# Interface mutations in a minibinder against shikimate kinase

The starting design is a helical, 69-residue minibinder that rests its first and third helices against shikimate kinase from Bacillales. All structures and binding outcomes here are computed predictions, not measurements.

Target sequence: MLHHNIVLIGMMGTGKSTVGSLLAAATGKTFVDLDQRIVREAGRSIPDIFAAEGEAYFRDLESAALRNTLQEQGIVLATGGGAVLREANRLAMRDGGLVVALQATADEILARVGEDPNRPLLAGGAKERITALLEERKELYAFAHLTVDTSGKSAEQVAAEILTHYRGS

Starting design: MTKEEYKKELERLSAEVIPAMKEGIADKYLIEDAIYYYEEYKKHGGEPDDFDEKLIEHLRKELEERKKR

On binder helix 1, Ile18, Met21 and Lys22 gather around target Phe50, while Glu23 reaches the target loops bearing Met12 and Gly81. The binder loop that follows meets target Arg129 and Leu133, and helix 3 lies along target Ala51 to Gly54. Each round mutates the baseline, the best design so far.

## Round 1: I18M and M21R

Binder Ile18 touches target Pro47 and Phe50, and Met21 touches target Phe50 and Glu55. The prediction for this pair is that binding is sharply down. No reliable pose emerges, possibly because the nonpolar cover over target Phe50 is disturbed.

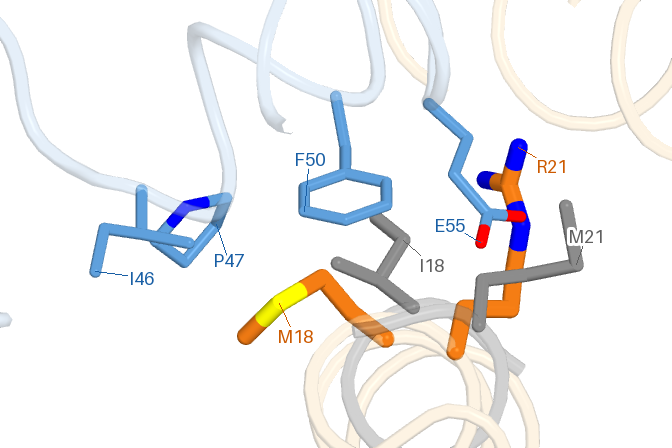
I18M and M21R near target Ile46, Pro47, Phe50 and Glu55, with old side chains gray, new ones orange and target residues blue. Throughout, dashed lines are the polar contacts of just the one model drawn; the text goes by what most predictions agree on, which may be fewer bonds.

## Round 2: K22Q and L55R

Binder Lys22 forms a salt bridge with target Asp35 and lies against Ile46, Phe50 and Phe58; binder Leu55 touches target Ala51. With both mutations in place, predicted binding is much weaker than the baseline's. The binder cannot be placed with confidence. Neutral glutamine cannot keep the salt bridge, which may contribute.

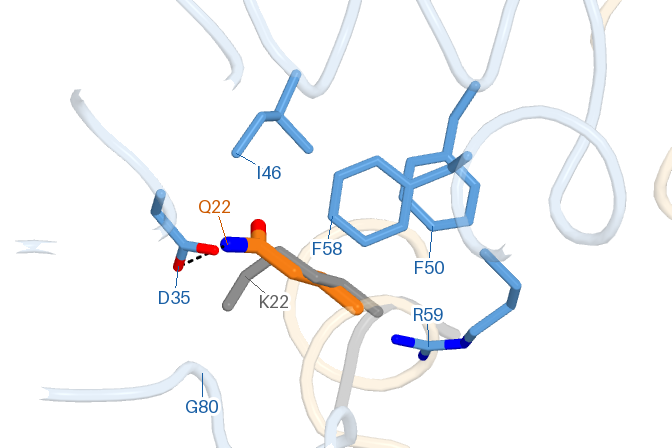
K22Q among target Asp35, Ile46, Phe50 and Phe58.

## Round 3: E23K and H58R

Binder Glu23 hydrogen-bonds to the target backbone at Met12 and Gly81, as His58 does at target Ala52. The change leaves the modelled hold far looser. There is no dependable pose, but lysine plausibly fails to replace glutamate as a hydrogen-bond acceptor.

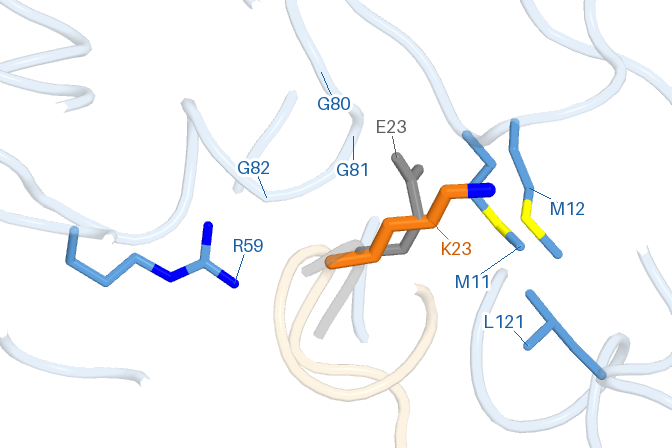
E23K laid onto the earlier design's pose, near target Met12, Arg59 and Gly81.

## Round 4: M21H and F51K

Binder Met21 rests on target Phe50 and Glu55, and binder Phe51 on target Pro47 and Ala51. Introducing these mutations greatly lowers predicted affinity. His21 adds a hydrogen bond to target Glu55, and Lys51 pairs with target Asp48 but leaves Pro47. The polar gains apparently do not repay the loss of hydrophobic packing.

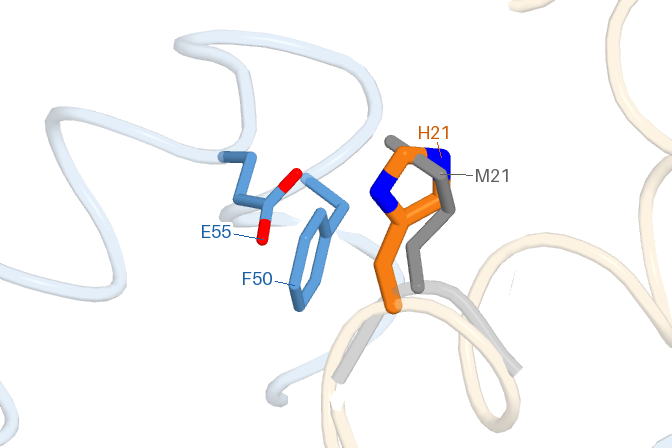
M21H beside target Phe50 and Glu55.

## Round 5: D27Q and K54F

Binder Asp27 forms a salt bridge with target Arg129, while Lys54 only grazes target Ala51 and Ala52. Binding is predicted to fall steeply. Gln27 still touches and hydrogen-bonds to target Arg129, and Phe54 settles on target Ala51. Giving up the charge pair may cost more than the added packing returns.

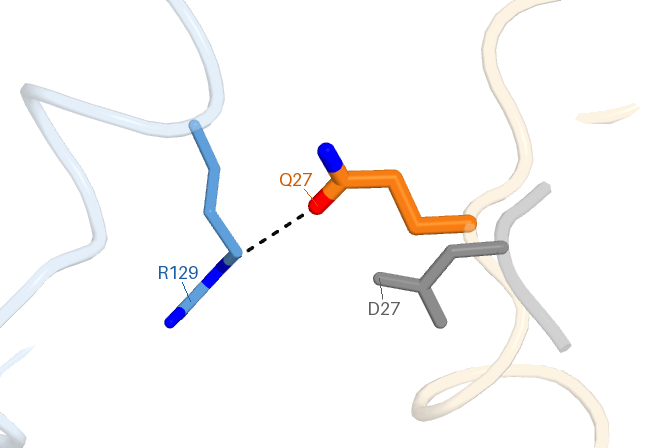
D27Q beside target Arg129.

## Round 6: E23Q and H58R

Binder Glu23 and His58 both bond to target backbone, the former at Met12 and Gly81, the latter at Ala52. With these replacements, computed binding is about the same as for the baseline, which is retained.

Gln23 and Arg58 preserve those bonds. Elsewhere, binder Arg66 gains a salt bridge to target Glu55, and binder Ile25 leaves target Met12. Only position 23 differs from round 3, so glutamine suits it far better than lysine, probably because an amide can still accept hydrogen bonds.

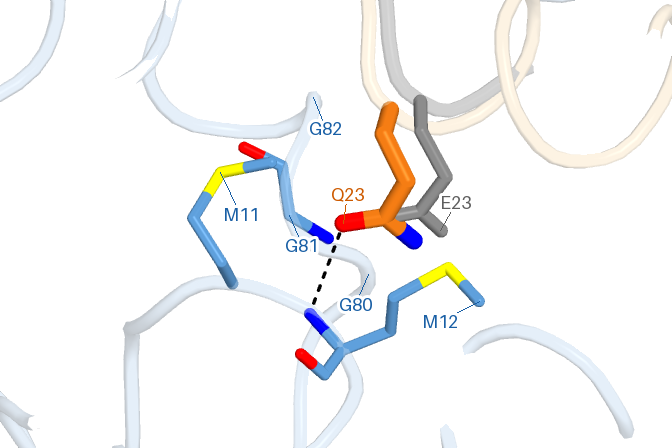
E23Q near target Met11, Met12 and Gly80 to Gly82.

## Round 7: E23I and K54L

Binder Glu23 bonds to the target loops at Met12 and Gly81, and Lys54 skims target Ala51 and Ala52. The expected effect is a much looser hold. No trustworthy pose results. Branched, nonpolar isoleucine may fit poorly against backbone groups that need a polar partner.

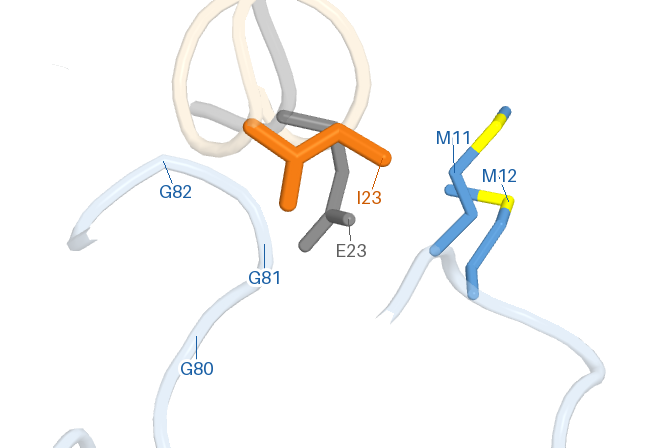
E23I near target Met11, Met12 and Gly80 to Gly82.

## Round 8: I25F and D27R

In the binder loop, Ile25 contacts target Met12 and Leu133, and Asp27 pairs with target Arg129. Introducing the mutations lowers computed affinity. Phe25 additionally reaches target Met11, while Arg27 pairs with target Glu136 instead. The new salt bridge may be a poor substitute, although the bulkier ring could also be responsible.

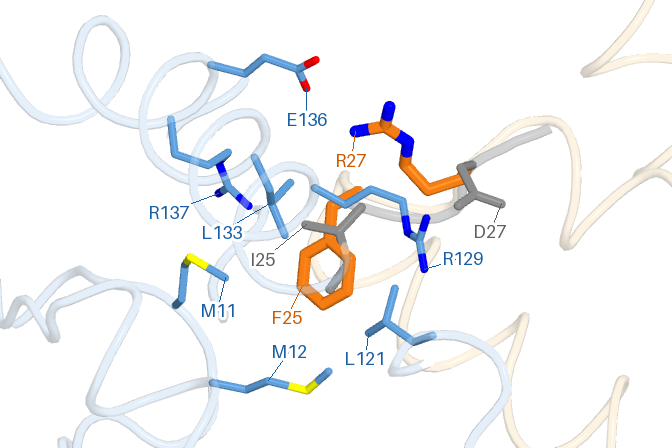
I25F and D27R near target Met11, Met12, Arg129, Leu133 and Glu136.

## Round 9: K22R and I25W

Binder Lys22 reaches past target Phe50 and Phe58 to Asp35, and binder Ile25 lies on target Met12 and Leu133. The prediction puts binding far down. Arg22 keeps the salt bridge, though not the close packing on target Asp35, and Trp25 adds target Leu122. These largely preserved contacts do not explain so large a drop.

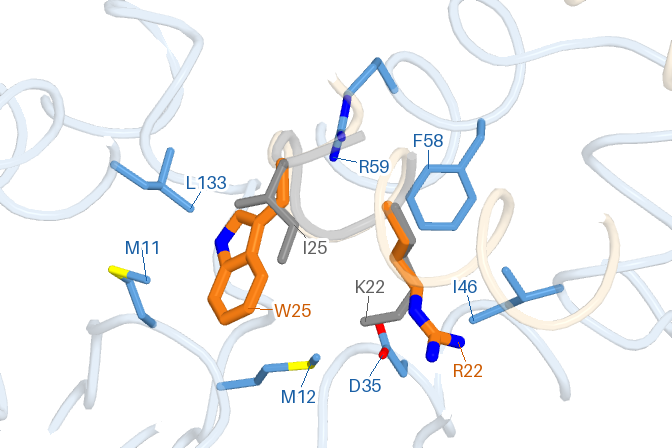
K22R and I25W near target Met12, Asp35, Phe58 and Leu133.

## Round 10: D27N and F51Q

Binder Asp27 pairs with target Arg129, and Phe51 covers target Pro47 and Ala51. With the two amides in place, modelled binding is far weaker than the baseline's. The pose is uncertain. Removing a charge and an aromatic ring probably weakens separate parts of the interface at once.

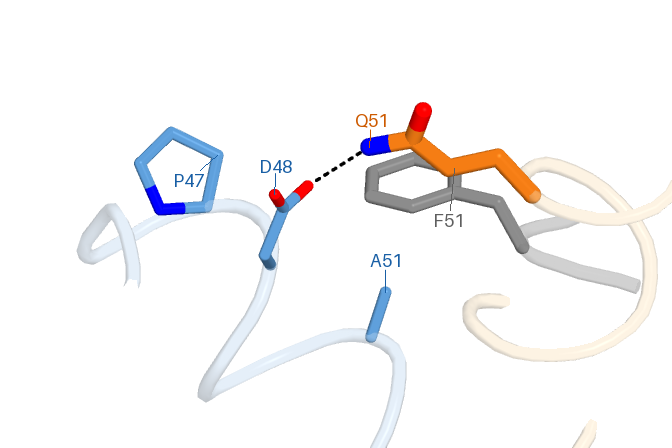
F51Q beside target Pro47, Asp48 and Ala51.

## Round 11: K54R and H58Q

Binder Lys54 hardly reaches target Ala51 and Ala52. Binder His58 bonds to the target's Ala52 backbone and touches its Glu53 and Gly54. The change tightens the predicted hold, and this design becomes the baseline.

Arg54 and Gln58 both rest against target Ala51, and Gln58 keeps the histidine's contacts, although binder Ile25 loses target Met12. A closer fit of helix 3 around the small alanine may explain the gain, but neither mutation can be credited alone.

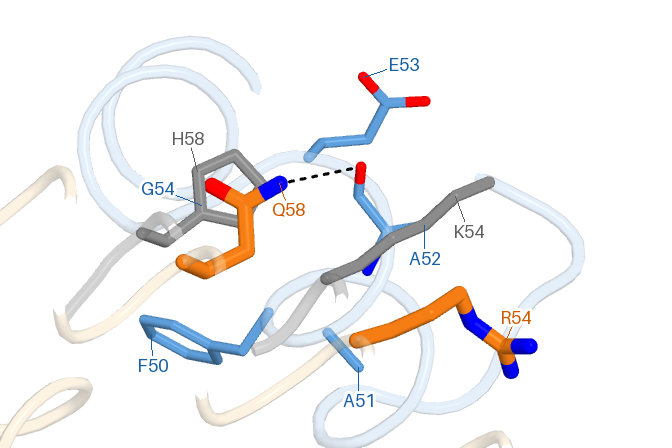
K54R and H58Q along target Phe50 to Gly54.

## Round 12: P19A and D52S

Neither Pro19 in binder helix 1 nor Asp52 in helix 3 makes lasting contact with the target. Introducing the mutations raises predicted affinity, and both join K54R and H58Q in the baseline.

Ala19 and Ser52 also lack steady contacts, so the effect appears indirect. Proline interrupts helical hydrogen bonding, and alanine may steady the helix that presents binder Lys22 and Glu23. A contribution from Ser52 remains possible.

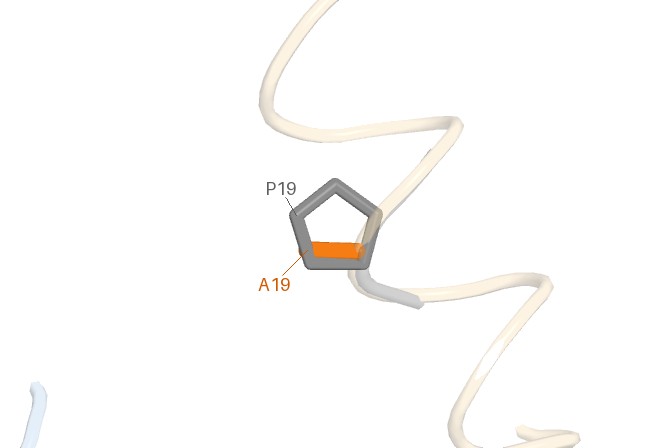
P19A, with no target residue near enough to be drawn.

## Round 13: K22L and D27R

Binder Lys22 and Asp27 form salt bridges with target Asp35 and Arg129, respectively. The computed call is that binding is heavily down. No convincing pose is found, plausibly because neither replacement complements the charge of the original partner.

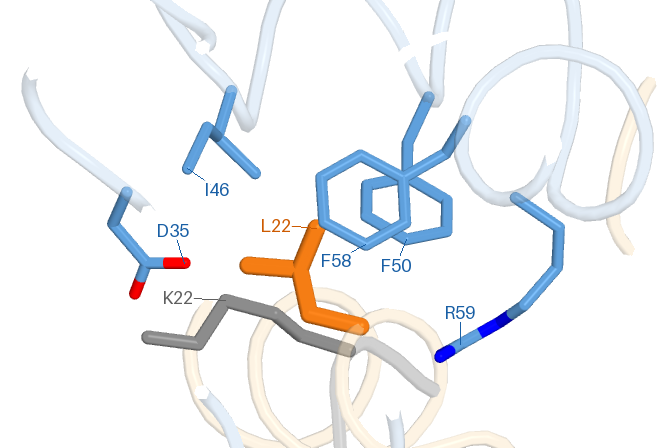
K22L laid onto the earlier design's pose, among target Asp35, Ile46, Phe50 and Phe58.

## Round 14: K22W and E23Y

Binder Lys22 pairs with target Asp35, and Glu23 bonds to the target backbone at Met12 and Gly81. With both aromatics in place, predicted binding is much weaker than the baseline's.

The pose shifts, and both rings touch target Pro120. Trp22 hydrogen-bonds to target Asp35 without a charge pair, Tyr23 lacks glutamate's bonds to the loops, and binder Glu16 loses a salt bridge to target Arg119. The rings may be too large for the original seating.

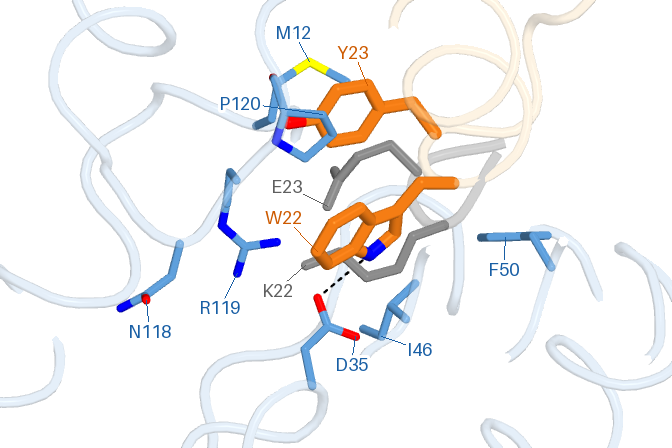
K22W and E23Y near target Met12, Asp35, Phe50 and Pro120.

## Round 15: E23L and L55F

Binder Glu23 engages target Met12 and Gly81, while Leu55 sits on target Ala51. The modelled effect is a looser hold. Leu23 touches the same loops without side-chain hydrogen bonds, and Phe55 adds target Phe50. Binder Glu16 switches from target Arg119 to Arg129, which loses its bridge to binder Asp27. Extra packing seems not to offset the lost polar contacts.

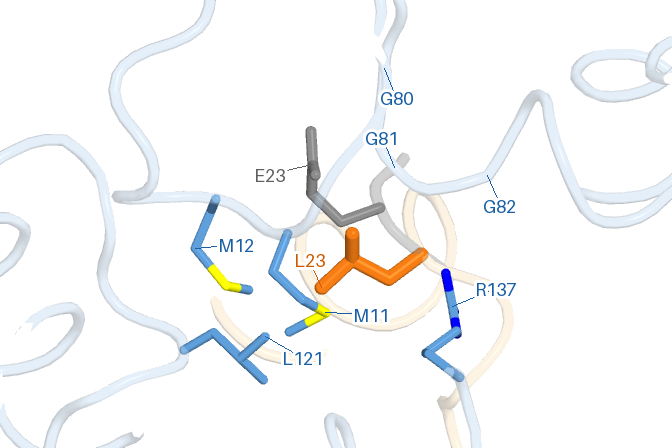
E23L near target Met12, Gly81 and Arg137.

## Round 16: I18Y and K22R

Binder Ile18 lies on target Pro47 and Phe50, and Lys22 pairs with target Asp35. Introducing these mutations sharply lowers expected affinity. Tyr18 adds target Ile46, while Arg22 keeps the salt bridge but sits near the like-charged target Arg59. Binder Leu55 leaves target Ala51, and Gln58 loses its bond to target Ala52. As in round 9, arginine may fit less well than the slimmer lysine, though it is not tested alone.

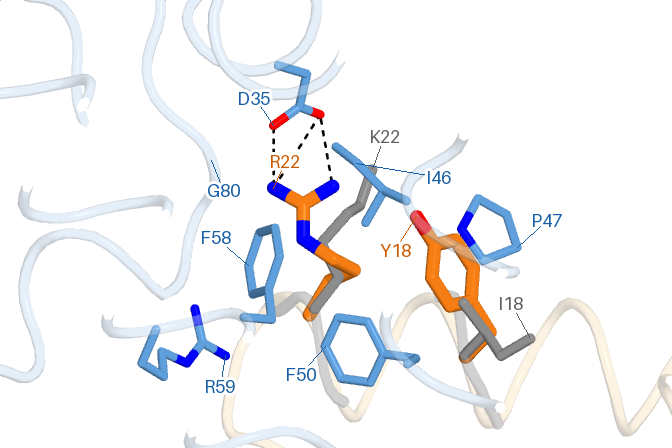
I18Y and K22R near target Asp35, Ile46, Pro47, Phe50 and Arg59.

## Round 17: A20S and F51G

Binder Ala20 has no consistent target contact, whereas Phe51 covers target Pro47 and Ala51. Binding is predicted to be far down. Ser20 likewise finds no steady partner, and Gly51 only brushes target Ala51. Loss of the ring is a likely cause, and both mutations could also destabilize their helices.

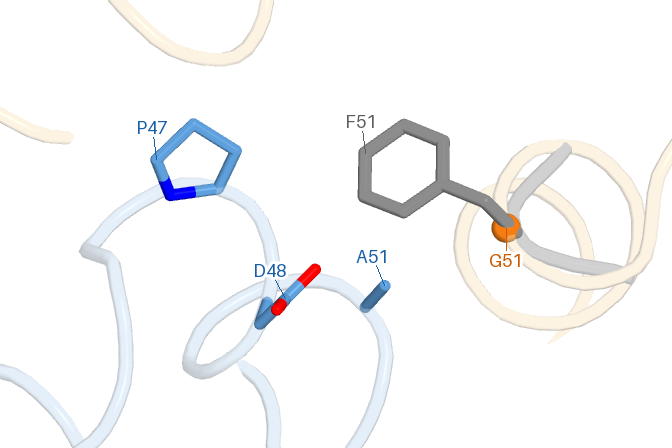
F51G beside target Pro47, Asp48 and Ala51.

## The best design and what the target favors

The best design comes from round 12 and carries P19A, D52S, K54R and H58Q. It is predicted to bind far better than the starting design, with a confidently modelled interface.

Final sequence: MTKEEYKKELERLSAEVIAAMKEGIADKYLIEDAIYYYEEYKKHGGEPDDFSERLIEQLRKELEERKKR

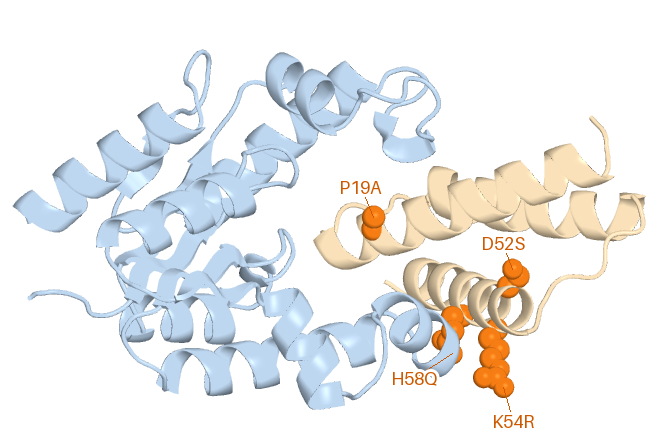
The final complex, with the target pale blue, the binder pale orange and side chains that differ from the start as orange spheres.

Because the mutations come in pairs, preferences at single positions are inferences. The predictions favor hydrophobic side chains at binder Ile18, Met21, Phe51 and Leu55, covering the target patch of Pro47, Phe50 and Ala51, and a modest one at binder Ile25 against target Leu133. They favor binder Lys22 opposite target Asp35, and binder Asp27 opposite target Arg129. Binder position 23 does best with glutamate or glutamine, which bond to the target backbone at Met12 and Gly81. The binder's own backbone at positions 21 to 24 bonds to target Arg59 and Arg137.

The predictions disfavor replacing binder Lys22, even with arginine, removing the negative charge at 27, placing lysine or bulky hydrophobic residues at 23, and stripping the ring from 51. An added salt bridge or a larger side chain is no assurance of improvement. The predicted gains come from leaving these central residues intact, fitting binder Arg54 and Gln58 against target Ala51, and placing alanine at 19 together with serine at 52 in the supporting helices.